Student: The target is a bacterial 4-hydroxy-4-methyl-2-oxoglutarate aldolase: MNAANPSSAEPSTNTCDLGDKYKNDTTGAFRALPPVFRNYGARMRFAGPVSTVRCLDDNSMVKAALEEPGAGRVLVIDGGGSLRRALVGGNIAAGAARNGWAGVVVDGCVRDSAELAAADVGIRALGLMPLPTDRKNQGLRDVAVQIQGVTVRPGEWLVADEDGIVVMPAPV

The starting minibinder is: MKAAKAYLNFLINASDNELAYFSDYQLKSLSKLYEEEYDEEEKKKFLKVLKKALKVVKEKAKKGDKNAKKKEKLLEEYIKKYEK

Predicted structure:
């Protein structure tokens, strides 16, 4: 009867149900991110409208964005896939949770894993790196970004759960 | 639905850059939300967002942004459709 958990009645919150719904999409509007992101935050399941940052080894714009009221947004951080420095640490993650962000998806690294695990916010990243960035106020906010070869635009809708991360033009 | 309401709240609070970067696909998806999910109060708020987006795009078009000129025309069409 119920092949999916309670989430089968709300396909917008279940990545596999969304995958079934859009399995025949030929437009490319529905996209799954490659399965290279690991979960570090306390919130395994999250969804929300996307805001973006593009940066390289400088988390100034990440910090600035996450200090704002999140209002259920997901911040997608195009760190270029760099593994050299952590873009999100424990203090930033705790702030994001307090500020009402639903999640943070990092094409790069994070640190302070114990503090991240305690923060009530979704956190996805490529891995752990104990070295912080050297903040020089560089980066761009609110622009189209590339996350592991997938284009993500401000205002798109992102859903994440145990089975992955998907992006679409608007909530469904 | 909860997602549609949360999305409208995002749009109301969106930055000028966020409003300027909407794709044609996003605008089409938003029109379905407007028609199928939003009540009359929410529709009025959505229309205000489109007008704010148009204002931002017009400023960029005056500065020679060719993509903004195309987007300006599209936003005008949606606004006209929903003001009726």
């Amino acid at each position: 009867m119920n092949a999916a958990n309670p989430s089968s009645a709300e396909p917008s919150t279940n990545t596999c149900d969304l995958g079934d719904k859009y399995k025949n999409d030929t437009t490319g509007a529905f996209r799954a991110l490659p399965p290279v992101f690991r979960n570090y935050g306390a919130r395994m399941r999250f969804a929300g409208p996307v805001s973006t940052v593009r940066c390289l080894d400088d988390n100034s714009m990440v910090k600035a964005a996450l200090e704002e009221p999140g209002a259920g947004r997901v911040l997608v951080i195009d760190g270029g896939g760099s593994l050299r420095r952590a873009l999100v640490g424990g203090n930033i993650a705790a702030g994001a949770a307090r500020n009402g962000w639903a999640g943070v998806v990092v094409d790069g690294c994070v640190r302070d894993s114990a503090e991240l695990a305690a923060a009530d916010v979704g956190i996805r990243a490529l891995g752990l790196m104990p070295l912080p960035t050297d903040r020089k106020n560089q980066g761009l906010r609110d622009v189209a970004v590339q996350i592991q070869g997938v284009t993500v635009r401000p205002g798109e809708w992102l859903v994440a759960d145990e089975d992955g991360i998907v992006v679409m033009p608007a909530p469904v | 639905m909860k997602a549609a309401k949360a999305y409208l709240n995002f749009l109301i609070n969106a930055s000028d850059n966020e409003l300027a970067y909407f794709s044609d696909y996003q605008l089409k998806s938003l029109s379905k939300l407007y028609e199928e999910e939003y009540d009359e109060e929410e529709k009025k708020k959505f229309l205000k967002v489109l007008k704010k987006a148009l204002k931002v795009v017009k400023e960029k078009a005056k500065k020679g942004d060719k993509n903004a000129k195309k987007k300006e025309k599209l936003l005008e069409e949606y606004i006209k459709k929903y003001e009726k």

Tutor: Every structure and outcome here is a model's prediction, with no binding measurements behind it.

Student: Binder Ser15, in a loop, hydrogen-bonds to target Asp142. What does S15K do?

Tutor: It ranks about the same, so the starting design stays. Lysine forms salt bridges with target Glu68 and Asp142, but it also nears Arg73 and Arg141. Attraction and repulsion may cancel.

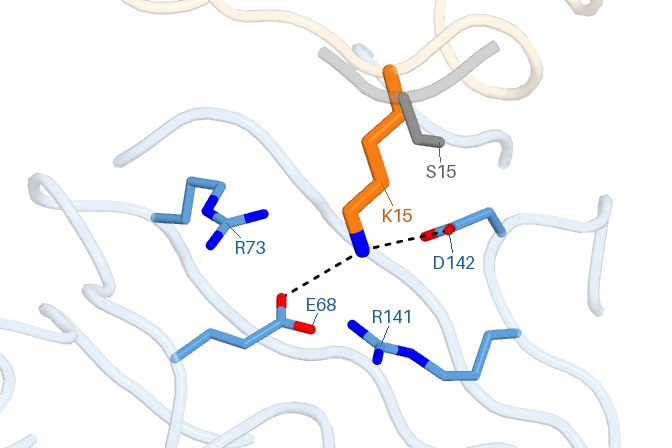
S15K beside target Glu68, Arg73, Arg141 and Asp142, with the old side chain gray, the new one orange and target residues blue. Throughout, dashed lines are the polar contacts of just the one model drawn; the text goes by what most predictions agree on, which may be fewer bonds.

Student: In the binder's second helix, Glu18 hydrogen-bonds to target Ser51 and touches Asp142 and Pro154. What about E18A?

Tutor: That variant ranks better and becomes the running best. Alanine keeps only the Asp142 contact. Removing a negative charge beside that aspartate probably outweighs the lost hydrogen bond.

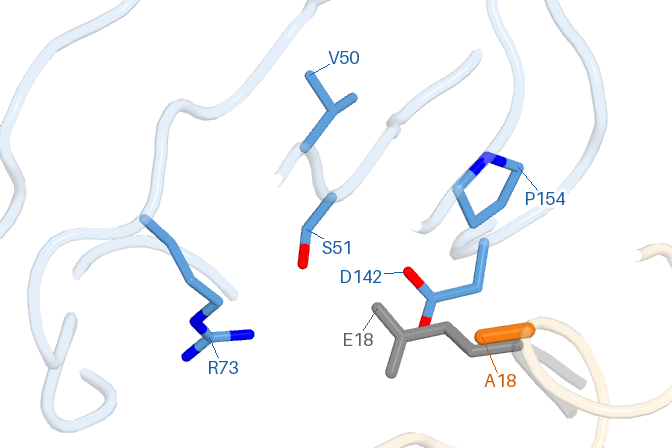
E18A with target Val50, Ser51, Arg73, Asp142 and Pro154.

Student: Binder Phe22, in a loop, just grazes target Pro154 and Gly155. How does F22M fare?

Tutor: It scores level with the running best and is not kept. Methionine only brushes Pro154, so one lightly engaged hydrophobic side chain seems to stand in for another.

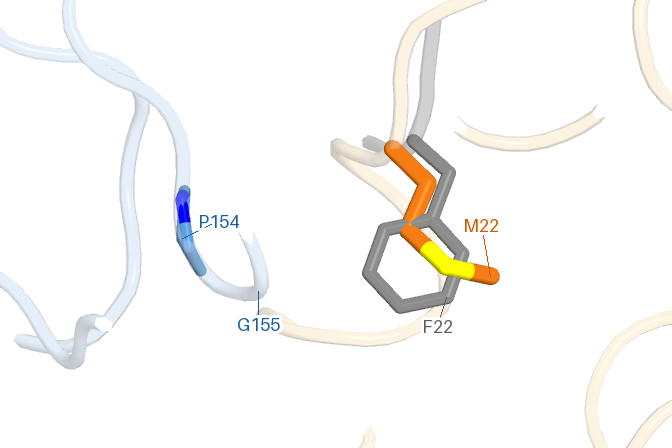
F22M near target Pro154 and Gly155.

Student: The backbone of binder Tyr21, in the second helix, hydrogen-bonds to target Arg153. And Y21Q?

Tutor: It is expected to enhance affinity and joins E18A in the running best. Glutamine lies against target Val143 and Pro154. A slimmer, flexible side chain may settle against these loops more easily than a ring.

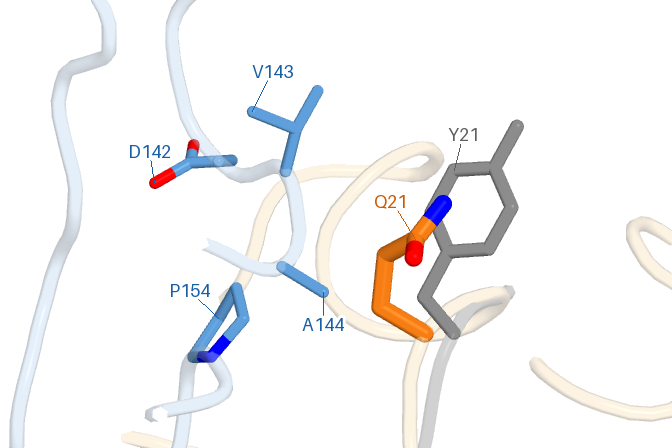
Y21Q with target Asp142, Val143, Ala144 and Pro154.

Student: In the binder's third helix, Gln26 hydrogen-bonds to the backbone of target Pro154 and touches Glu156 and Pro169. What happens with Q26V?

Tutor: The variant ranks worse and is dropped. Valine still meets Glu156 and Pro169, but its side chain cannot hydrogen-bond, which likely explains the loss.

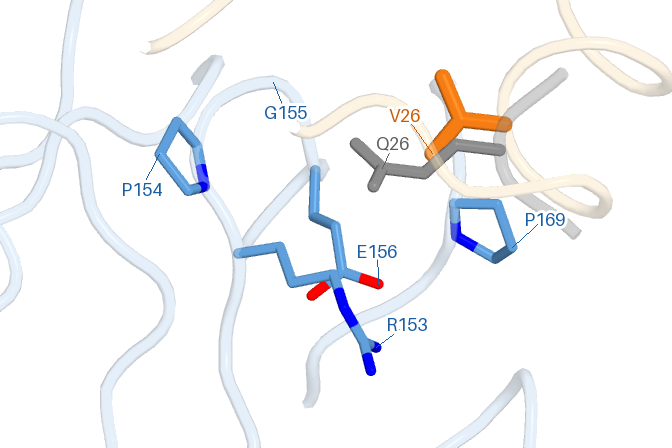
Q26V among target Arg153, Pro154, Gly155, Glu156 and Pro169.

Student: Tyr7, in the binder's first helix, rests against target Pro49, Gly155, Trp157 and Pro171, and hydrogen-bonds to the Gly155 backbone. What does Y7W give?

Tutor: It scores far below the running best, so tyrosine stays. Tryptophan keeps the hydrogen bond and reaches target Ala170, but no longer nestles against Pro49 and Gly155. The larger ring system probably fits this spot poorly.

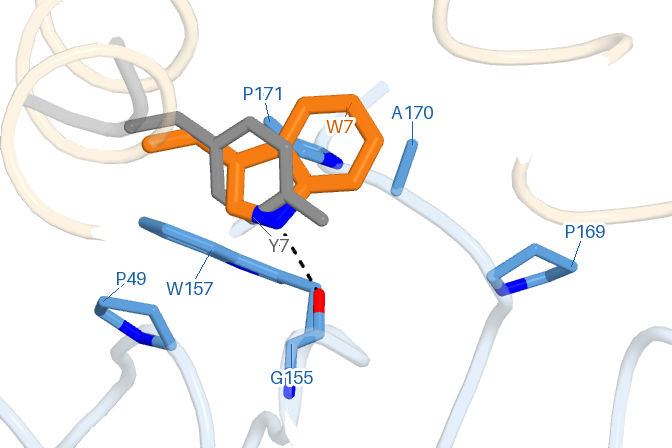
Y7W with target Pro49, Gly155, Trp157, Pro169, Ala170 and Pro171.

Student: And Y7F, at that same tyrosine?

Tutor: This is expected to reduce affinity, though less severely, and is also dropped. Phenylalanine touches the same residues but lacks the hydroxyl that bonds to target Gly155. Together, the two variants suggest that both ring shape and hydrogen bond matter.

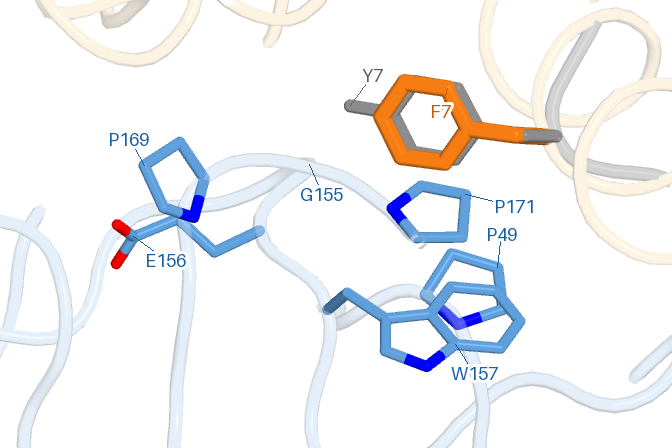
Y7F with target Pro49, Gly155, Glu156, Trp157, Pro169 and Pro171.

Student: Binder Gln21 lies against target Val143 and Pro154. What if Q21N shortens it?

Tutor: The ranking hardly moves, and glutamine stays. Asparagine gives up Val143 but hydrogen-bonds to the backbone of target Asp142, while its own backbone bonds to Arg153. That looks like an even trade.

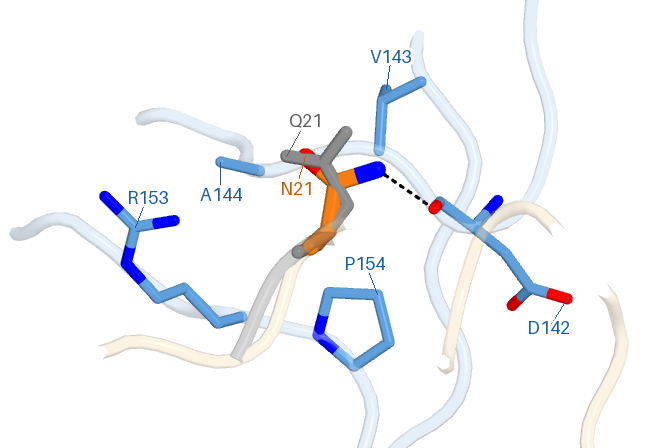
Q21N beside target Asp142, Val143, Ala144, Arg153 and Pro154.

Student: Binder Ala18 now touches target Asp142 and Pro154. How does A18R compare?

Tutor: It scores below the running best and is discarded. Arginine makes a salt bridge with Asp142 but approaches the positive target Arg73. With both charges nearby, either glutamate or arginine meets some repulsion, which may be why small, neutral alanine does better.

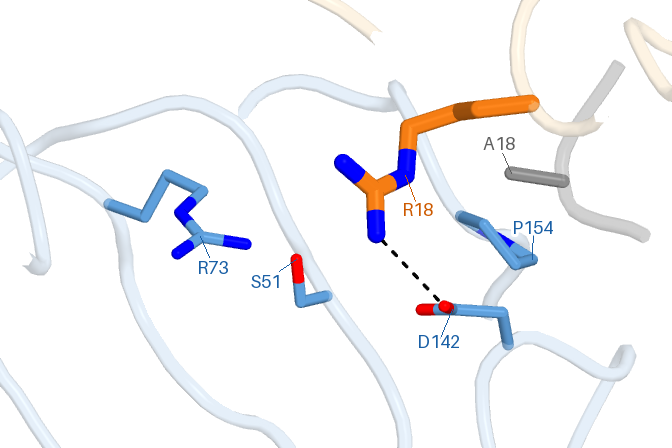
A18R with target Ser51, Arg73, Asp142 and Pro154.

Student: Binder Phe22 still skims target Pro154 and Gly155. What does F22M do now that Y21Q is present?

Tutor: Again it ranks about the same, and phenylalanine remains. Methionine makes only faint contact with Pro154, so the neighboring change does not seem to alter its role.

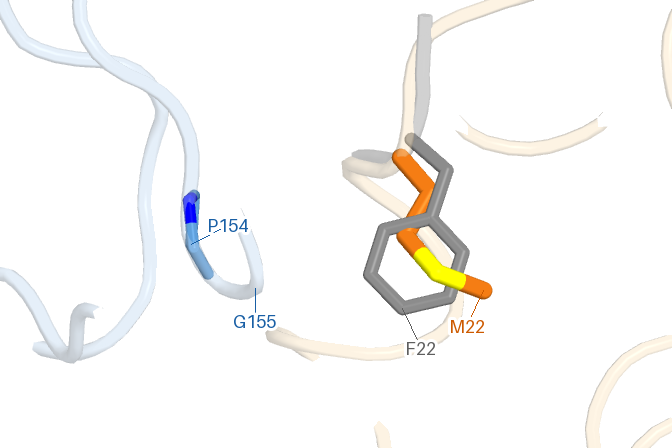
F22M beside target Pro154 and Gly155.

Student: Phe10, in the binder's first helix, sits against target Pro49, Arg73 and Gly155. What about F10M?

Tutor: That is expected to reduce affinity sharply, so it is rejected. Methionine retains Pro49 and Gly155 but loses Arg73. An aromatic face can pair favorably with arginine, and a flexible chain probably cannot replace it here.

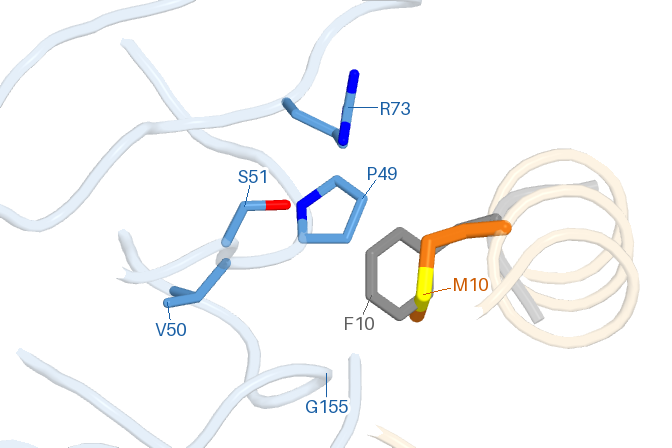
F10M with target Pro49, Val50, Ser51, Arg73 and Gly155.

Student: At the binder's N-terminus, Met1 touches target Ala9, Glu10, Pro11 and Pro171. What comes of M1S?

Tutor: It scores on a par with the running best and is not adopted. Serine touches only Glu10, which suggests that the other contacts add little in this design.

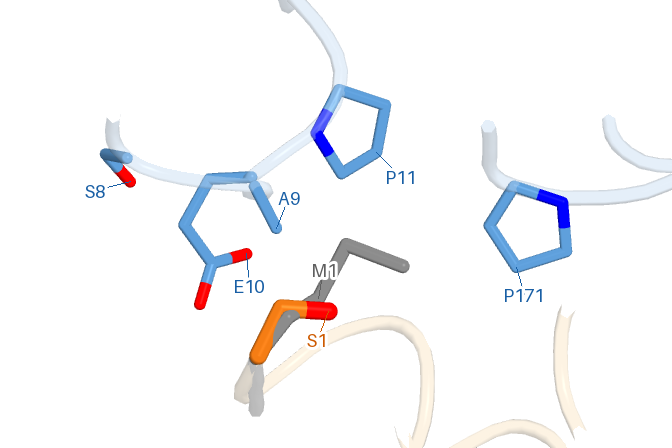
M1S with target Ser8, Ala9, Glu10, Pro11 and Pro171.

Student: Returning to binder Phe22 and its light contact with target Pro154 and Gly155, how does F22Y do?

Tutor: It ranks far worse and is dropped. Tyrosine holds no consistent contact with the target, but so small a loss does not explain the result. Since methionine is tolerated, the added hydroxyl may be unwelcome there.

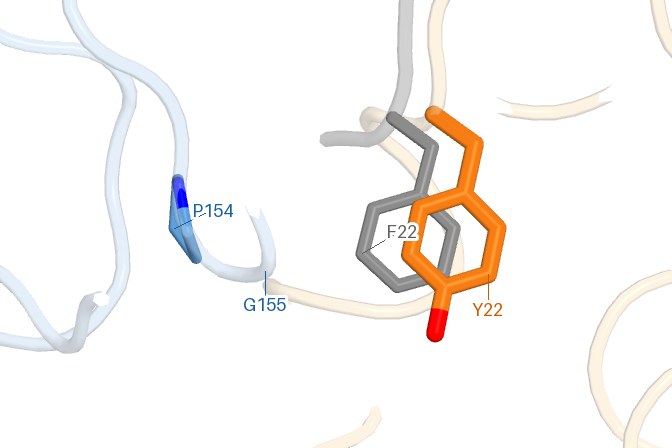
F22Y near target Pro154 and Gly155.

Student: Tyr25, in the binder's third helix, leans on target Thr27 and Ala29. What does Y25A do?

Tutor: It scores above the running best and is carried forward. Alanine touches target Pro169 instead. Losing the bulky ring may let this helix sit more comfortably against that proline.

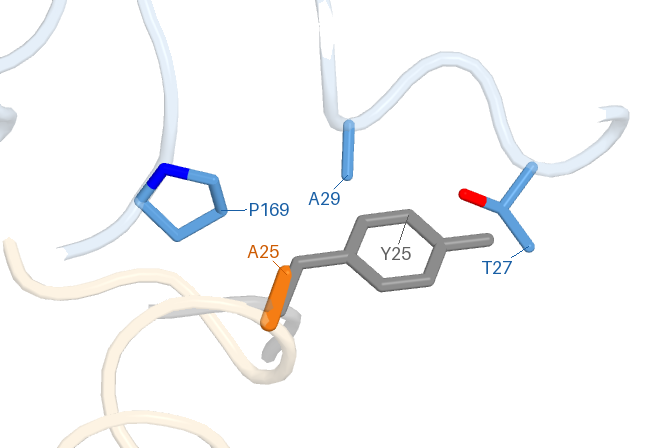
Y25A with target Thr27, Ala29 and Pro169.

Student: With Y25A in place, binder Tyr7 touches target Pro49, Gly155 and Pro171 and keeps its hydrogen bond. How does Y7W fare here?

Tutor: Once more it ranks far worse, and tyrosine is retained. Tryptophan bonds to Gly155 and meets target Trp157, Ala170 and Pro171, but again loses Pro49. The repeat supports a poor fit of shape.

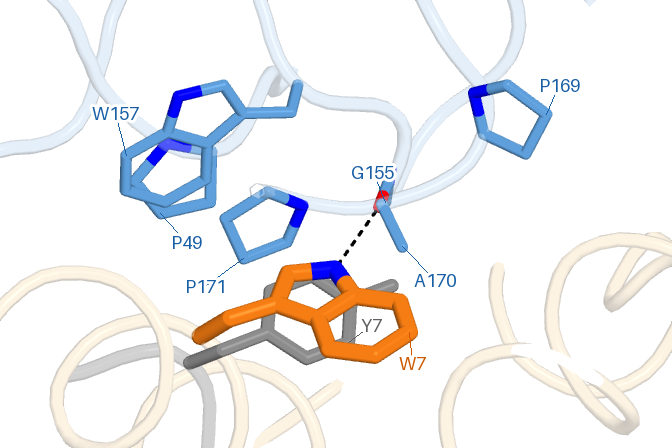
Y7W among target Pro49, Gly155, Trp157, Pro169, Ala170 and Pro171.

Student: Binder Lys2 touches target Glu10 and hydrogen-bonds to it through its own backbone. What about K2R?

Tutor: The change is expected to enhance affinity and enters the running best. Yet arginine only grazes Glu10, and binder Met1 loses its hold on target Ala9, Glu10 and Pro11. The contacts do not account for this gain.

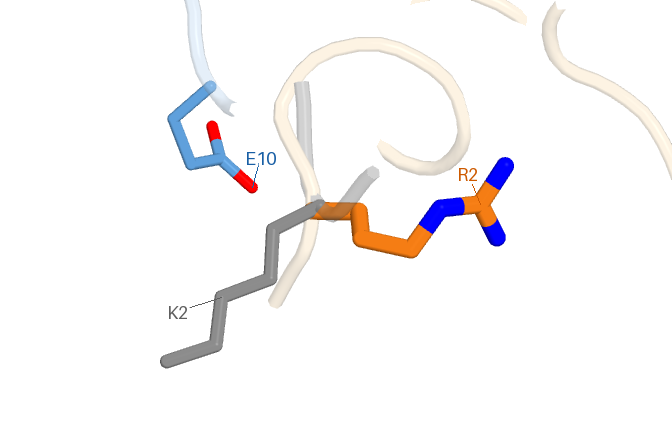
K2R beside target Glu10.

Student: Binder Met1 now only brushes target Glu10. What does M1S do next to Arg2?

Tutor: It scores far below the running best, so methionine stays. Serine touches target Ala9, and binder Gln21 loses a hydrogen bond to the backbone of target Ala144. The local contacts offer no clear cause, but a change tolerated in one design can evidently be costly in another.

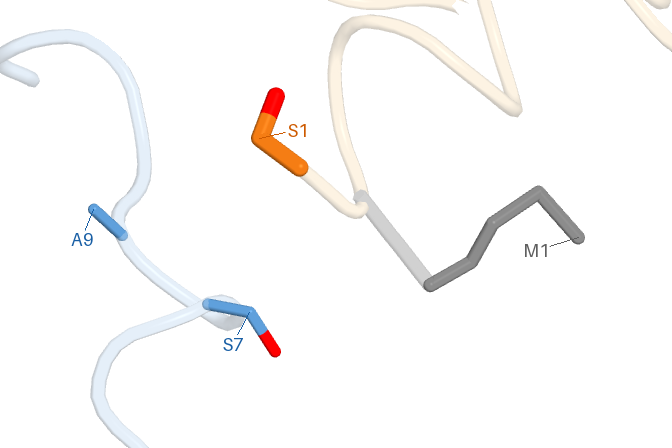
M1S with target Ser7 and Ala9, the old binder laid onto the new pose.

Student: Which design is best overall?

Tutor: The one with K2R+E18A+Y21Q+Y25A, which ranks far better than the start and has a confidently predicted interface: MRAAKAYLNFLINASDNALAQFSDAQLKSLSKLYEEEYDEEEKKKFLKVLKKALKVVKEKAKKGDKNAKKKEKLLEEYIKKYEK

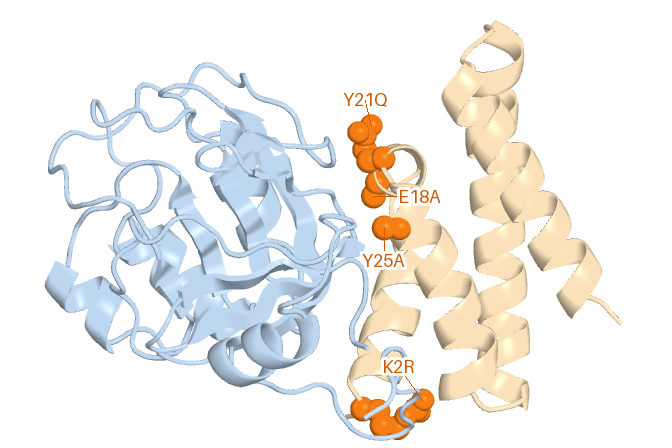
The whole final complex, with the target pale blue, the binder pale orange and side chains that differ from the start as orange spheres.

Student: So what does this target want from a binder?

Tutor: The predictions favor two aromatic anchors on the binder's first helix: Tyr7, covering target Pro49, Trp157 and Pro171 while bonding to the Gly155 backbone, and Phe10, against Pro49 and Arg73. They also favor glutamine at binder position 26, whose amide bonds to the backbone of target Pro154 and Gly155.

Around those anchors, less bulk ranks better: alanine at binder position 18 beside target Asp142, glutamine or asparagine at 21 beside Pro154, and alanine at 25 against Pro169. Position 22 accepts phenylalanine or methionine. The N-terminus does best with Met1 and Arg2, for unclear reasons.

The predictions argue against long charged side chains at binder position 18, tryptophan or phenylalanine at 7, methionine at 10, tyrosine at 22, valine at 26, and serine at 1 once Arg2 is present.